The target is a bacterial zinc finger protein.

Target sequence: MAVELKEMVCITCPLGCRLELEIENGDIKAVYHHSCKRGIEYARQEYYDPRRMVTATASIEHGVMKRIPVRTSEPIPIKHINALLNAIYRLQLEAPLQIGTPVIRNFAGTGIDVITTRNLETIEEGC

Starting nanobody, numbered sequentially along the chain: QVQLQESGGGLVQAGGSLRLSCAASGHSISTYTVGWFRQAPGKEREFVGAIINIVDETSYADSVKDRFTISRDNAKNTVYLEMNNLKPEDTAVYYCAAVRNIVDFNTERLEYNYWGQGTQVTVSS

Modelled complex:
């Protein structure tokens, strides 16, 4: 029987409650120091399915720059981040691309895309 | 621009096996999603399966699942379609197709920009 205490800060409101989670056998048994039910919901989401926005750059050919910045369309489960970054680093895109262009759609069946965060124009030969 | 050429088609008896090749030139296939499609006479082209090379994931249409396998050989710049337990209804012209600027985990609905010329597969009863 393993009992563990974990801390986290609830970010669902300006109070920033410092939550304490009592974990038994990998499950939340109690959440302490919350000011509202949102703190309990936040703790459960963050404990069982933590997610983060991801930003990176991808390789692009024939552009005015060699890399184009990208981000996830919404927070992605942390368990997918390494595979996502590997996929982004293996992309070889072709200029031009406009801001907001999906370059990966529905990554790993999550419904989450990777989109460009700037325009990037083609380098013109002879200019 | 990638150029694709299918090969390995032919006549085979029902229950037999055949391996199709999709050889790429001009660019490395490793940065492309490659799909296989087929079209029987008088019918619309249908999705067979795809490989998302960047993440090494494959997907298949229900009608060929467990009988067909997609693989790749980056050294030969080639994607393969291994077809086993072939049936007369598998008779069609098989095409490979590729796209680079987008990776979509719903590979059936993805719009593929580069297409091969096709190879005929005929399965006799």
């Amino acid at each position: 029987m393993a009992v563990e205490l974990k801390e986290m800060v609830c970010i669902t409101c300006p109070l920033g409650c410092r939550l304490e989670l009592e974990i038994e056998n990998g499950d939340i048994k109690a959440v302490y120091h919350h000011s509202c039910k949102r703190g309990i919901e936040y703790a459960r989401q963050e404990y069982y399915d933590p997610r983060r926005m991801v930003t990176a750059t991808a390789s692009i050919e024939h552009g005015v720059m060699k890399r184009i910045p990208v981000r996830t369309s919404e927070p992605i489960p942390i368990k997918h981040i390494n595979a996502l970054l590997n996929a982004i680093y293996r992309l070889q895109l072709e200029a031009p691309l406009q801001i907001g262009t999906p370059v990966i759609r529905n990554f790993a069946g999550t419904g989450i895309d990777v989109i460009t965060t700037r325009n990037l124009e083609t380098i013109e030969e002879g200019c | 621009q990638v150029q694709l050429q299918e090969s390995g088609g032919g006549l085979v008896q029902a229950g037999g096996s055949l391996r199709l090749s999709c050889a790429a030139s001009g660019h490395s296939i490793s940065t492309y999603t490659v799909g296989w499609f087929r079209q029987a006479p008088g019918k619309e082209r249908e999705f067979v399966g795809a490989i998302i090379n960047i993440v090494d994931e494959t997907s298949y249409a229900d009608s060929v699942k467990d009988r067909f396998t997609i693989s790749r050989d980056n050294a030969k710049n080639t994607v393969y379609l291994e077809m086993n337990n072939l049936k007369p209804e598998d008779t069609a012209v098989y095409y490979c197709a590729a796209v680079r600027n987008i990776v979509d985990f719903n590979t059936e609905r993805l719009e593929y920009n580069y297409w091969g010329q096709g190879t005929q597969v005929t399965v006799s009863s």

The structures and effects described here are all computed predictions, not measurements.

## Mutant 1

The binder's Asp104, in CDR3, packs against target Arg105 and forms a salt bridge with it. What does D104A do?

Prediction: The mutant scores far below the starting design, which remains the parent. No reliable binding pose emerges, probably because alanine offers the arginine no negative charge.

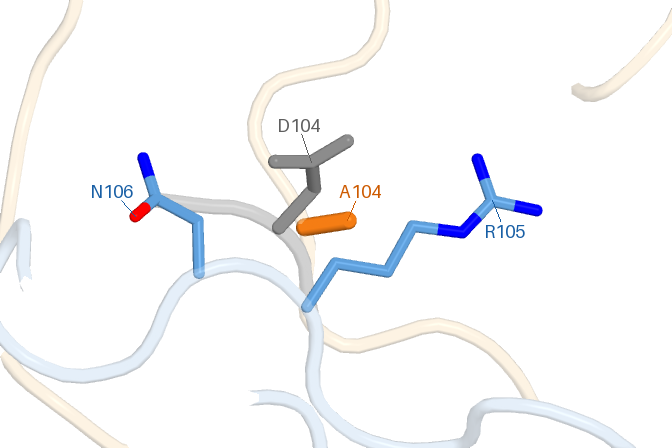
D104A beside target Arg105 and Asn106, with the old side chain gray, the new one orange and target residues blue. Throughout, dashed lines are the polar contacts of just the one model drawn; a bond that most other predictions lack is treated as absent in the text.

## Mutant 2

Arg100 in CDR3 forms salt bridges with target Glu61 and Glu94, and packs on Gln92 while hydrogen-bonding to its backbone. How does R100F fare?

Prediction: The modelled interface improves, and this mutant becomes the parent. Phe100 makes no lasting target contact. Elsewhere, binder Val55 gains target Ala87 and binder Asn106 bonds to target Asn106, while contacts from Thr31 to Gln92, Ile54 to Ala87 and Asn101 to Leu93 disappear. The benefit may come from the binder settling differently.

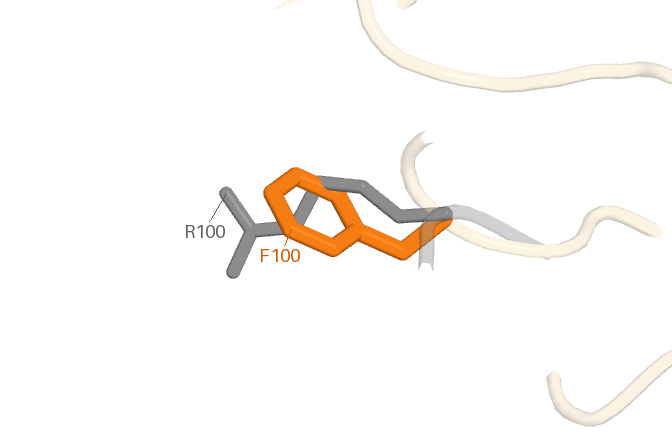
R100F, with the old binder overlaid on the new pose and no target residue near enough to draw.

## Mutant 3

Binder Val103 packs on target Ile104 and forms a backbone-to-backbone hydrogen bond with Arg105. What follows from adding a carbon with V103I?

Prediction: It scores below the parent and is dropped. Ile103 keeps both contacts and also reaches target Leu91, so the contacts do not explain the decline.

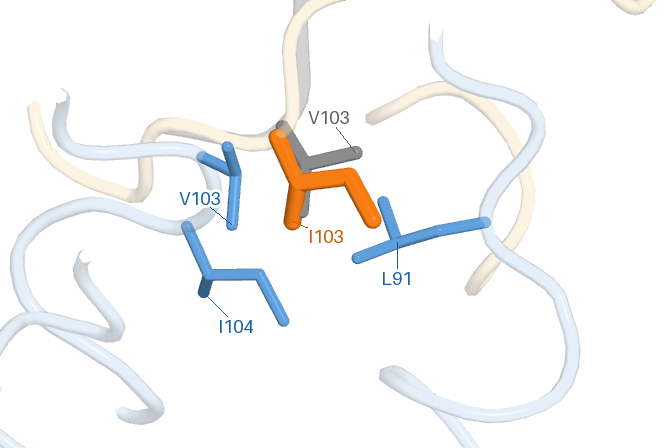
V103I with target Leu91, Val103 and Ile104.

## Mutant 4

Binder Asp104 pairs with target Arg105, while binder Asn106 packs and hydrogen-bonds with target Asn106. What if D104Y and N106H put rings at both positions?

Prediction: The modelled interface deteriorates sharply, leaving no dependable pose. The lost charge is a likely cause, though this mutant cannot separate the changes.

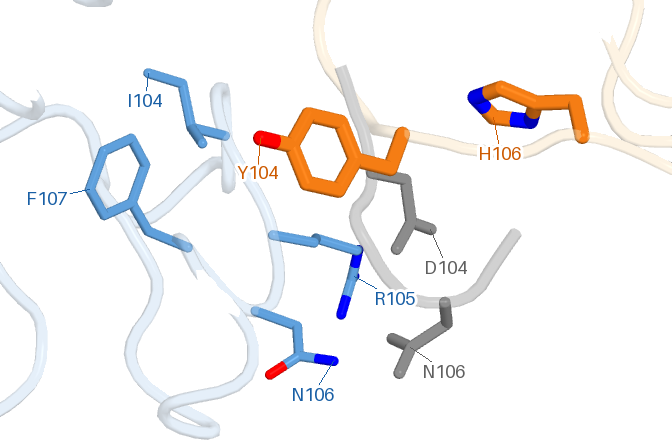
D104Y and N106H with target Ile104, Arg105, Asn106 and Phe107.

## Mutant 5

In CDR3, Asn101 only grazes target Gln92, and Asp104 holds its salt bridge. How do N101M and D104G fare together?

Prediction: The pair scores far below the parent, with no convincing pose. Glycine removes the acid and may loosen the loop; methionine's share is unknown.

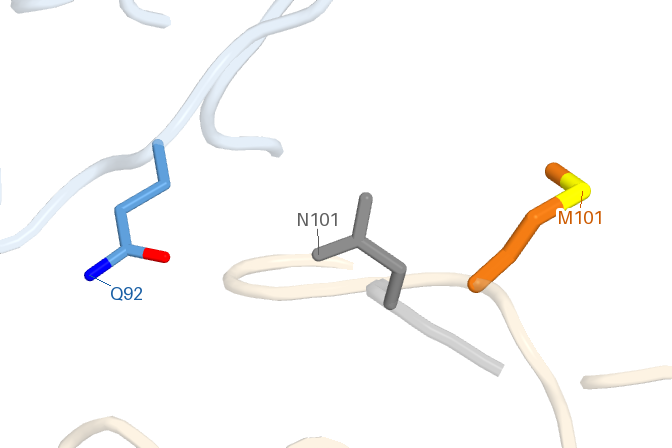
N101M near target Gln92, with the mutant overlaid on the parent's pose.

## Mutant 6

Thr31 in CDR1 now has no consistent target contact. What does the longer, charged side chain of T31R do?

Prediction: The change is expected to stabilize the complex and joins R100F in the parent. Arg31 packs on target Gln92 and hydrogen-bonds to it, apparently spanning a gap too wide for threonine.

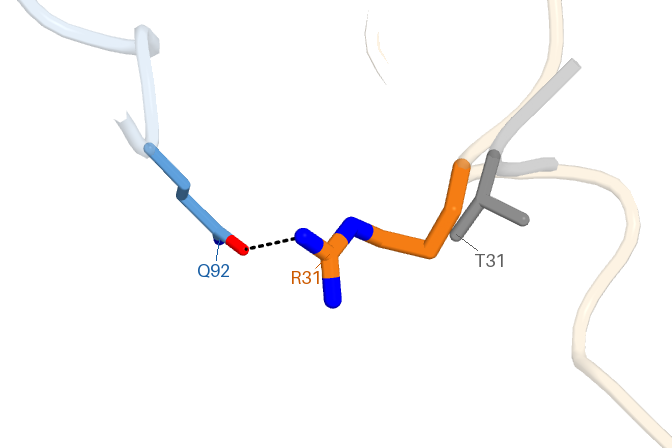
T31R with target Gln92.

## Mutant 7

In this parent, Ile54 in CDR2 packs on target Ala87, Arg90 and Leu91, with a backbone hydrogen bond to Arg90. Binder Asn106 packs and bonds with target Asn106. What comes of I54E with N106T?

Prediction: The modelled interface deteriorates greatly. Glu54 merely brushes Arg90 and Gln92, and Thr106 keeps the hydrogen bond without the packing. Binder Val103 and Phe105 gain contacts with Leu91 and Ile104 respectively, but Arg31 and Asn101 lose their bonds to Gln92. A carboxylate plausibly suits this largely nonpolar patch poorly, though neither change is isolated.

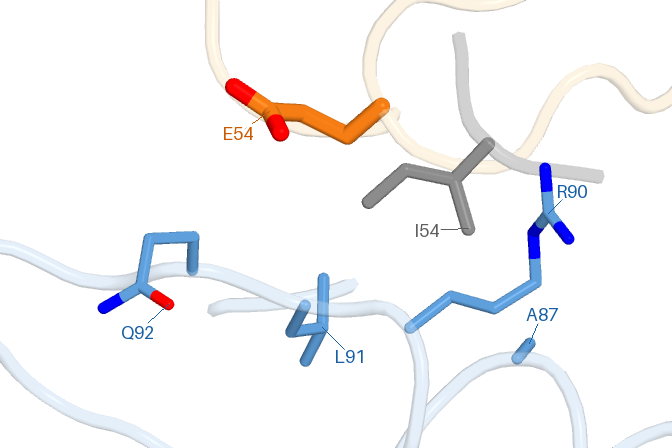
I54E with target Ala87, Arg90, Leu91 and Gln92.

## Mutant 8

Binder Val103 still packs on target Ile104 and pairs with the Arg105 backbone. How does V103I behave with Arg31 present?

Prediction: Again it scores below the parent. Ile103 only reproduces valine's contacts, and the reason for the cost is unclear.

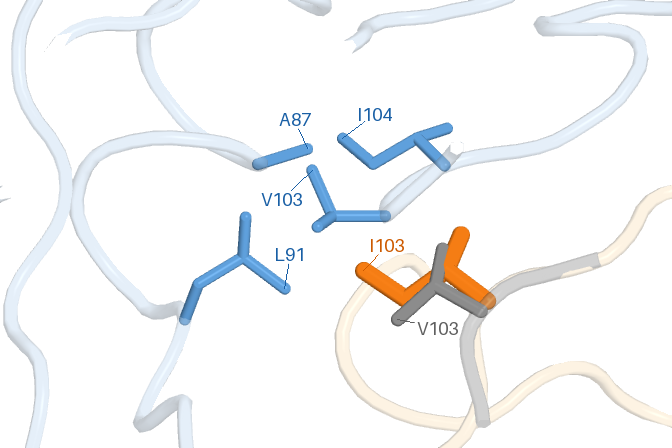
V103I with target Ala87, Leu91, Val103 and Ile104.

## Mutant 9

Val55 in CDR2 rests against Ala87 in a target helix. What is the effect of V55I?

Prediction: It is expected to destabilize the complex. Ile55 keeps Ala87 and adds a backbone hydrogen bond to Arg90, and binder Phe105 gains target Ile104. However, Arg31 and Asn101 lose their bonds to Gln92, suggesting that the extra bulk shifts the binder.

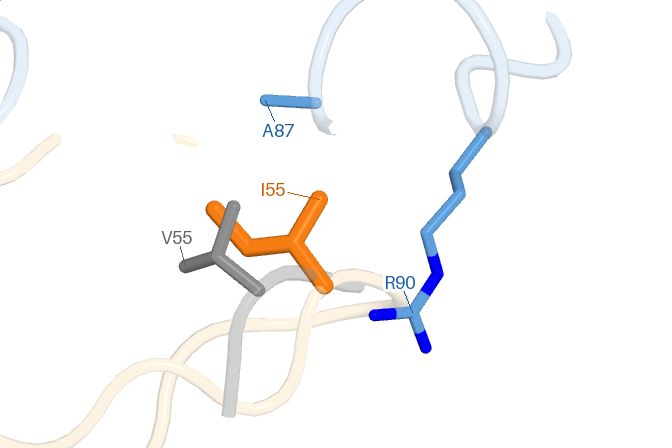
V55I with target Ala87 and Arg90.

## Mutant 10

Binder Asn101 now hydrogen-bonds to the backbone of target Gln92, and Asp104 pairs with Arg105. Where do N101A and D104Q lead?

Prediction: Far below the parent, with no trustworthy pose. Alanine cannot make a side-chain hydrogen bond and glutamine is uncharged, so either loss could contribute.

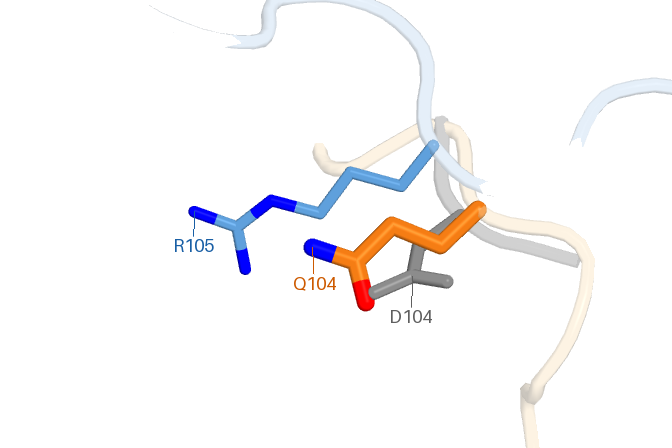
D104Q near target Arg105, with the mutant overlaid on the parent's pose.

## Mutant 11

Binder Phe105 packs on target Asn106, Phe107 and Ala108, and its backbone bonds to that of Arg105. What does the hydroxyl of F105Y do?

Prediction: The mutant scores about level with the parent, so phenylalanine stays. Tyr105 makes the same contacts, suggesting that the ring does the packing and the hydroxyl is simply tolerated.

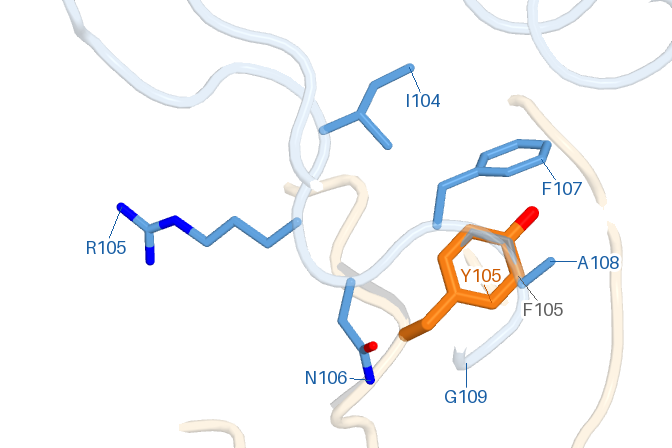
F105Y along the target loop from Ile104 to Gly109.

## Mutant 12

Binder Phe105 lies against that loop, and binder Asn106 bonds to target Asn106. How does the combination of F105N and N106Q fare?

Prediction: It is expected to destabilize the complex severely, and no reliable pose is found. Losing the ring's packing could explain this, as could lengthening the amide at 106.

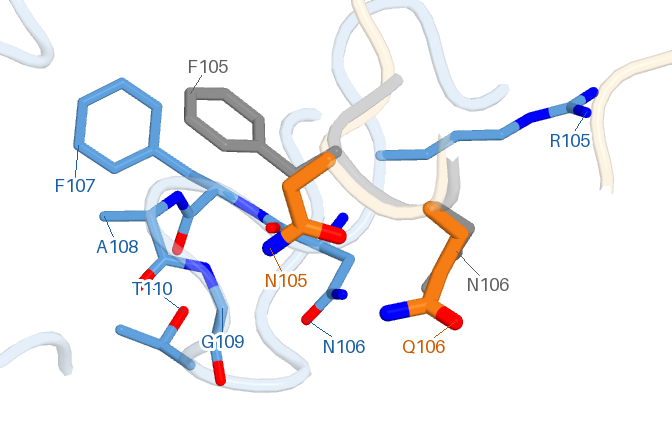
F105N and N106Q near target Arg105 to Thr110, with the mutant overlaid on the parent's pose.

## Mutant 13

Binder Arg31 packs and bonds with target Gln92, while Asp104 pairs with Arg105. What happens with R31H and D104N?

Prediction: The mutant scores far below the parent and has no credible pose. Asparagine keeps aspartate's shape, which points toward charge, but histidine's shorter reach may also matter.

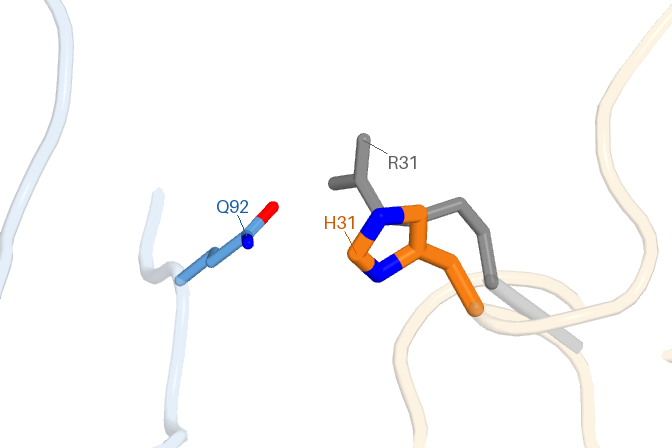
R31H near target Gln92, with the mutant overlaid on the parent's pose.

## Mutant 14

Binder Asp104 offers target Arg105 both packing and charge. What does D104Y do alone?

Prediction: The modelled interface deteriorates drastically, with no dependable pose. Aromatic rings can stack on arginine, but here that apparently cannot replace the acid.

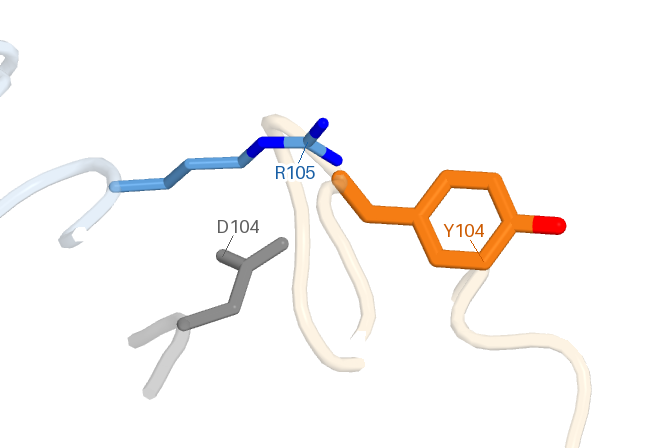
D104Y near target Arg105, with the mutant overlaid on the parent's pose.

## Mutant 15

Binder Asp104 meets target Arg105, and Phe105 covers the loop just beyond. What if D104Y is paired with F105L?

Prediction: This also scores far below the parent, without a convincing pose. D104Y alone does as much, so little can be inferred about leucine.

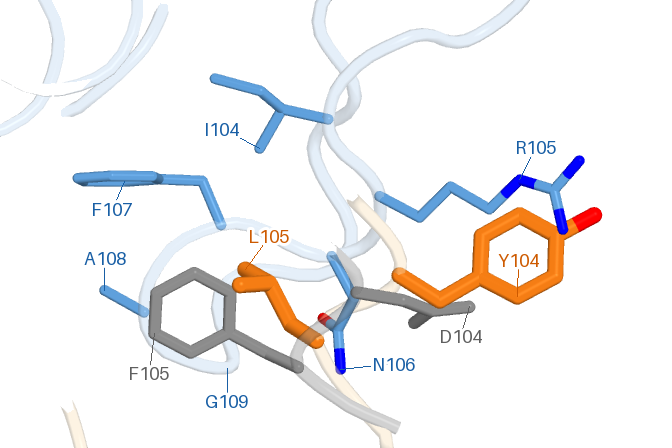
F105L and D104Y near target Ile104 to Gly109, with the mutant overlaid on the parent's pose.

## Mutant 16

Val34 in CDR1 has no persistent target contact, while binder Val103 meets target Ile104 and the Arg105 backbone. How do V34I and V103I fare together?

Prediction: The modelled interface improves, and both changes are kept. Ile103 retains valine's contacts and adds target Ala87 and Leu91, while Arg31 gains a bond to the Arg90 backbone. Ile34 stays off the target. Since V103I alone scores below the same parent, Ile34 may help indirectly by adjusting the loops, though it is never tried alone.

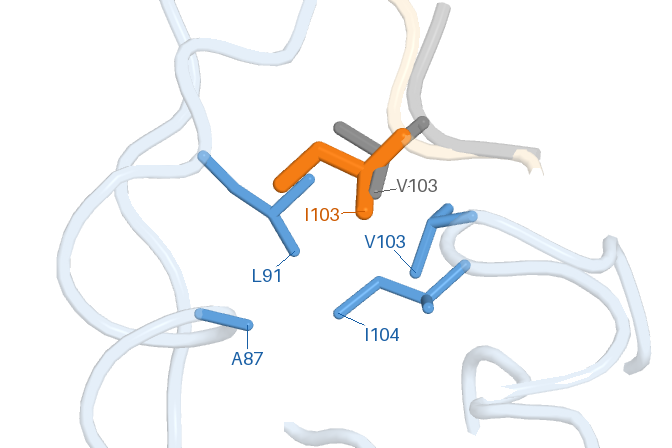
V103I with target Ala87, Leu91, Val103 and Ile104.

## What the target wants

The best design carries T31R, V34I, R100F and V103I. It scores far above the start, with a confidently predicted interface.

Final sequence: QVQLQESGGGLVQAGGSLRLSCAASGHSISRYTIGWFRQAPGKEREFVGAIINIVDETSYADSVKDRFTISRDNAKNTVYLEMNNLKPEDTAVYYCAAVFNIIDFNTERLEYNYWGQGTQVTVSS

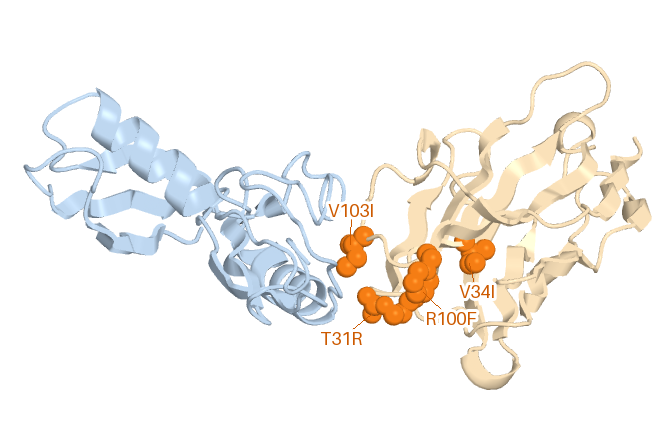
The final complex, with the target pale blue, the binder pale orange and changed side chains as orange spheres.

The predictions favor a CDR3 that pairs its backbone with target Arg105 through binder positions 103 and 105. Between them, they favor aspartate at 104: every mutant replacing it loses a reliable pose, although the final model retains only its packing on Arg105, without the salt bridge. Position 105 suits phenylalanine or tyrosine against target Asn106 to Ala108, and binder Asn106 supplies an amide partner for target Asn106.

Around target Ala87 to Leu91, the models favor aliphatic side chains: Ile54, Val55 and either Val103 or, when Ile34 accompanies it, Ile103. Target Gln92 takes hydrogen bonds from Arg31 and Asn101. At 100, phenylalanine is preferred to arginine despite the lost salt bridges.

The predictions argue against neutralizing Asp104, enlarging Val55 or introducing Ile103 alone. Less certainly, since these appear only in paired changes, they disfavor an acid at 54 and losing the ring at 105.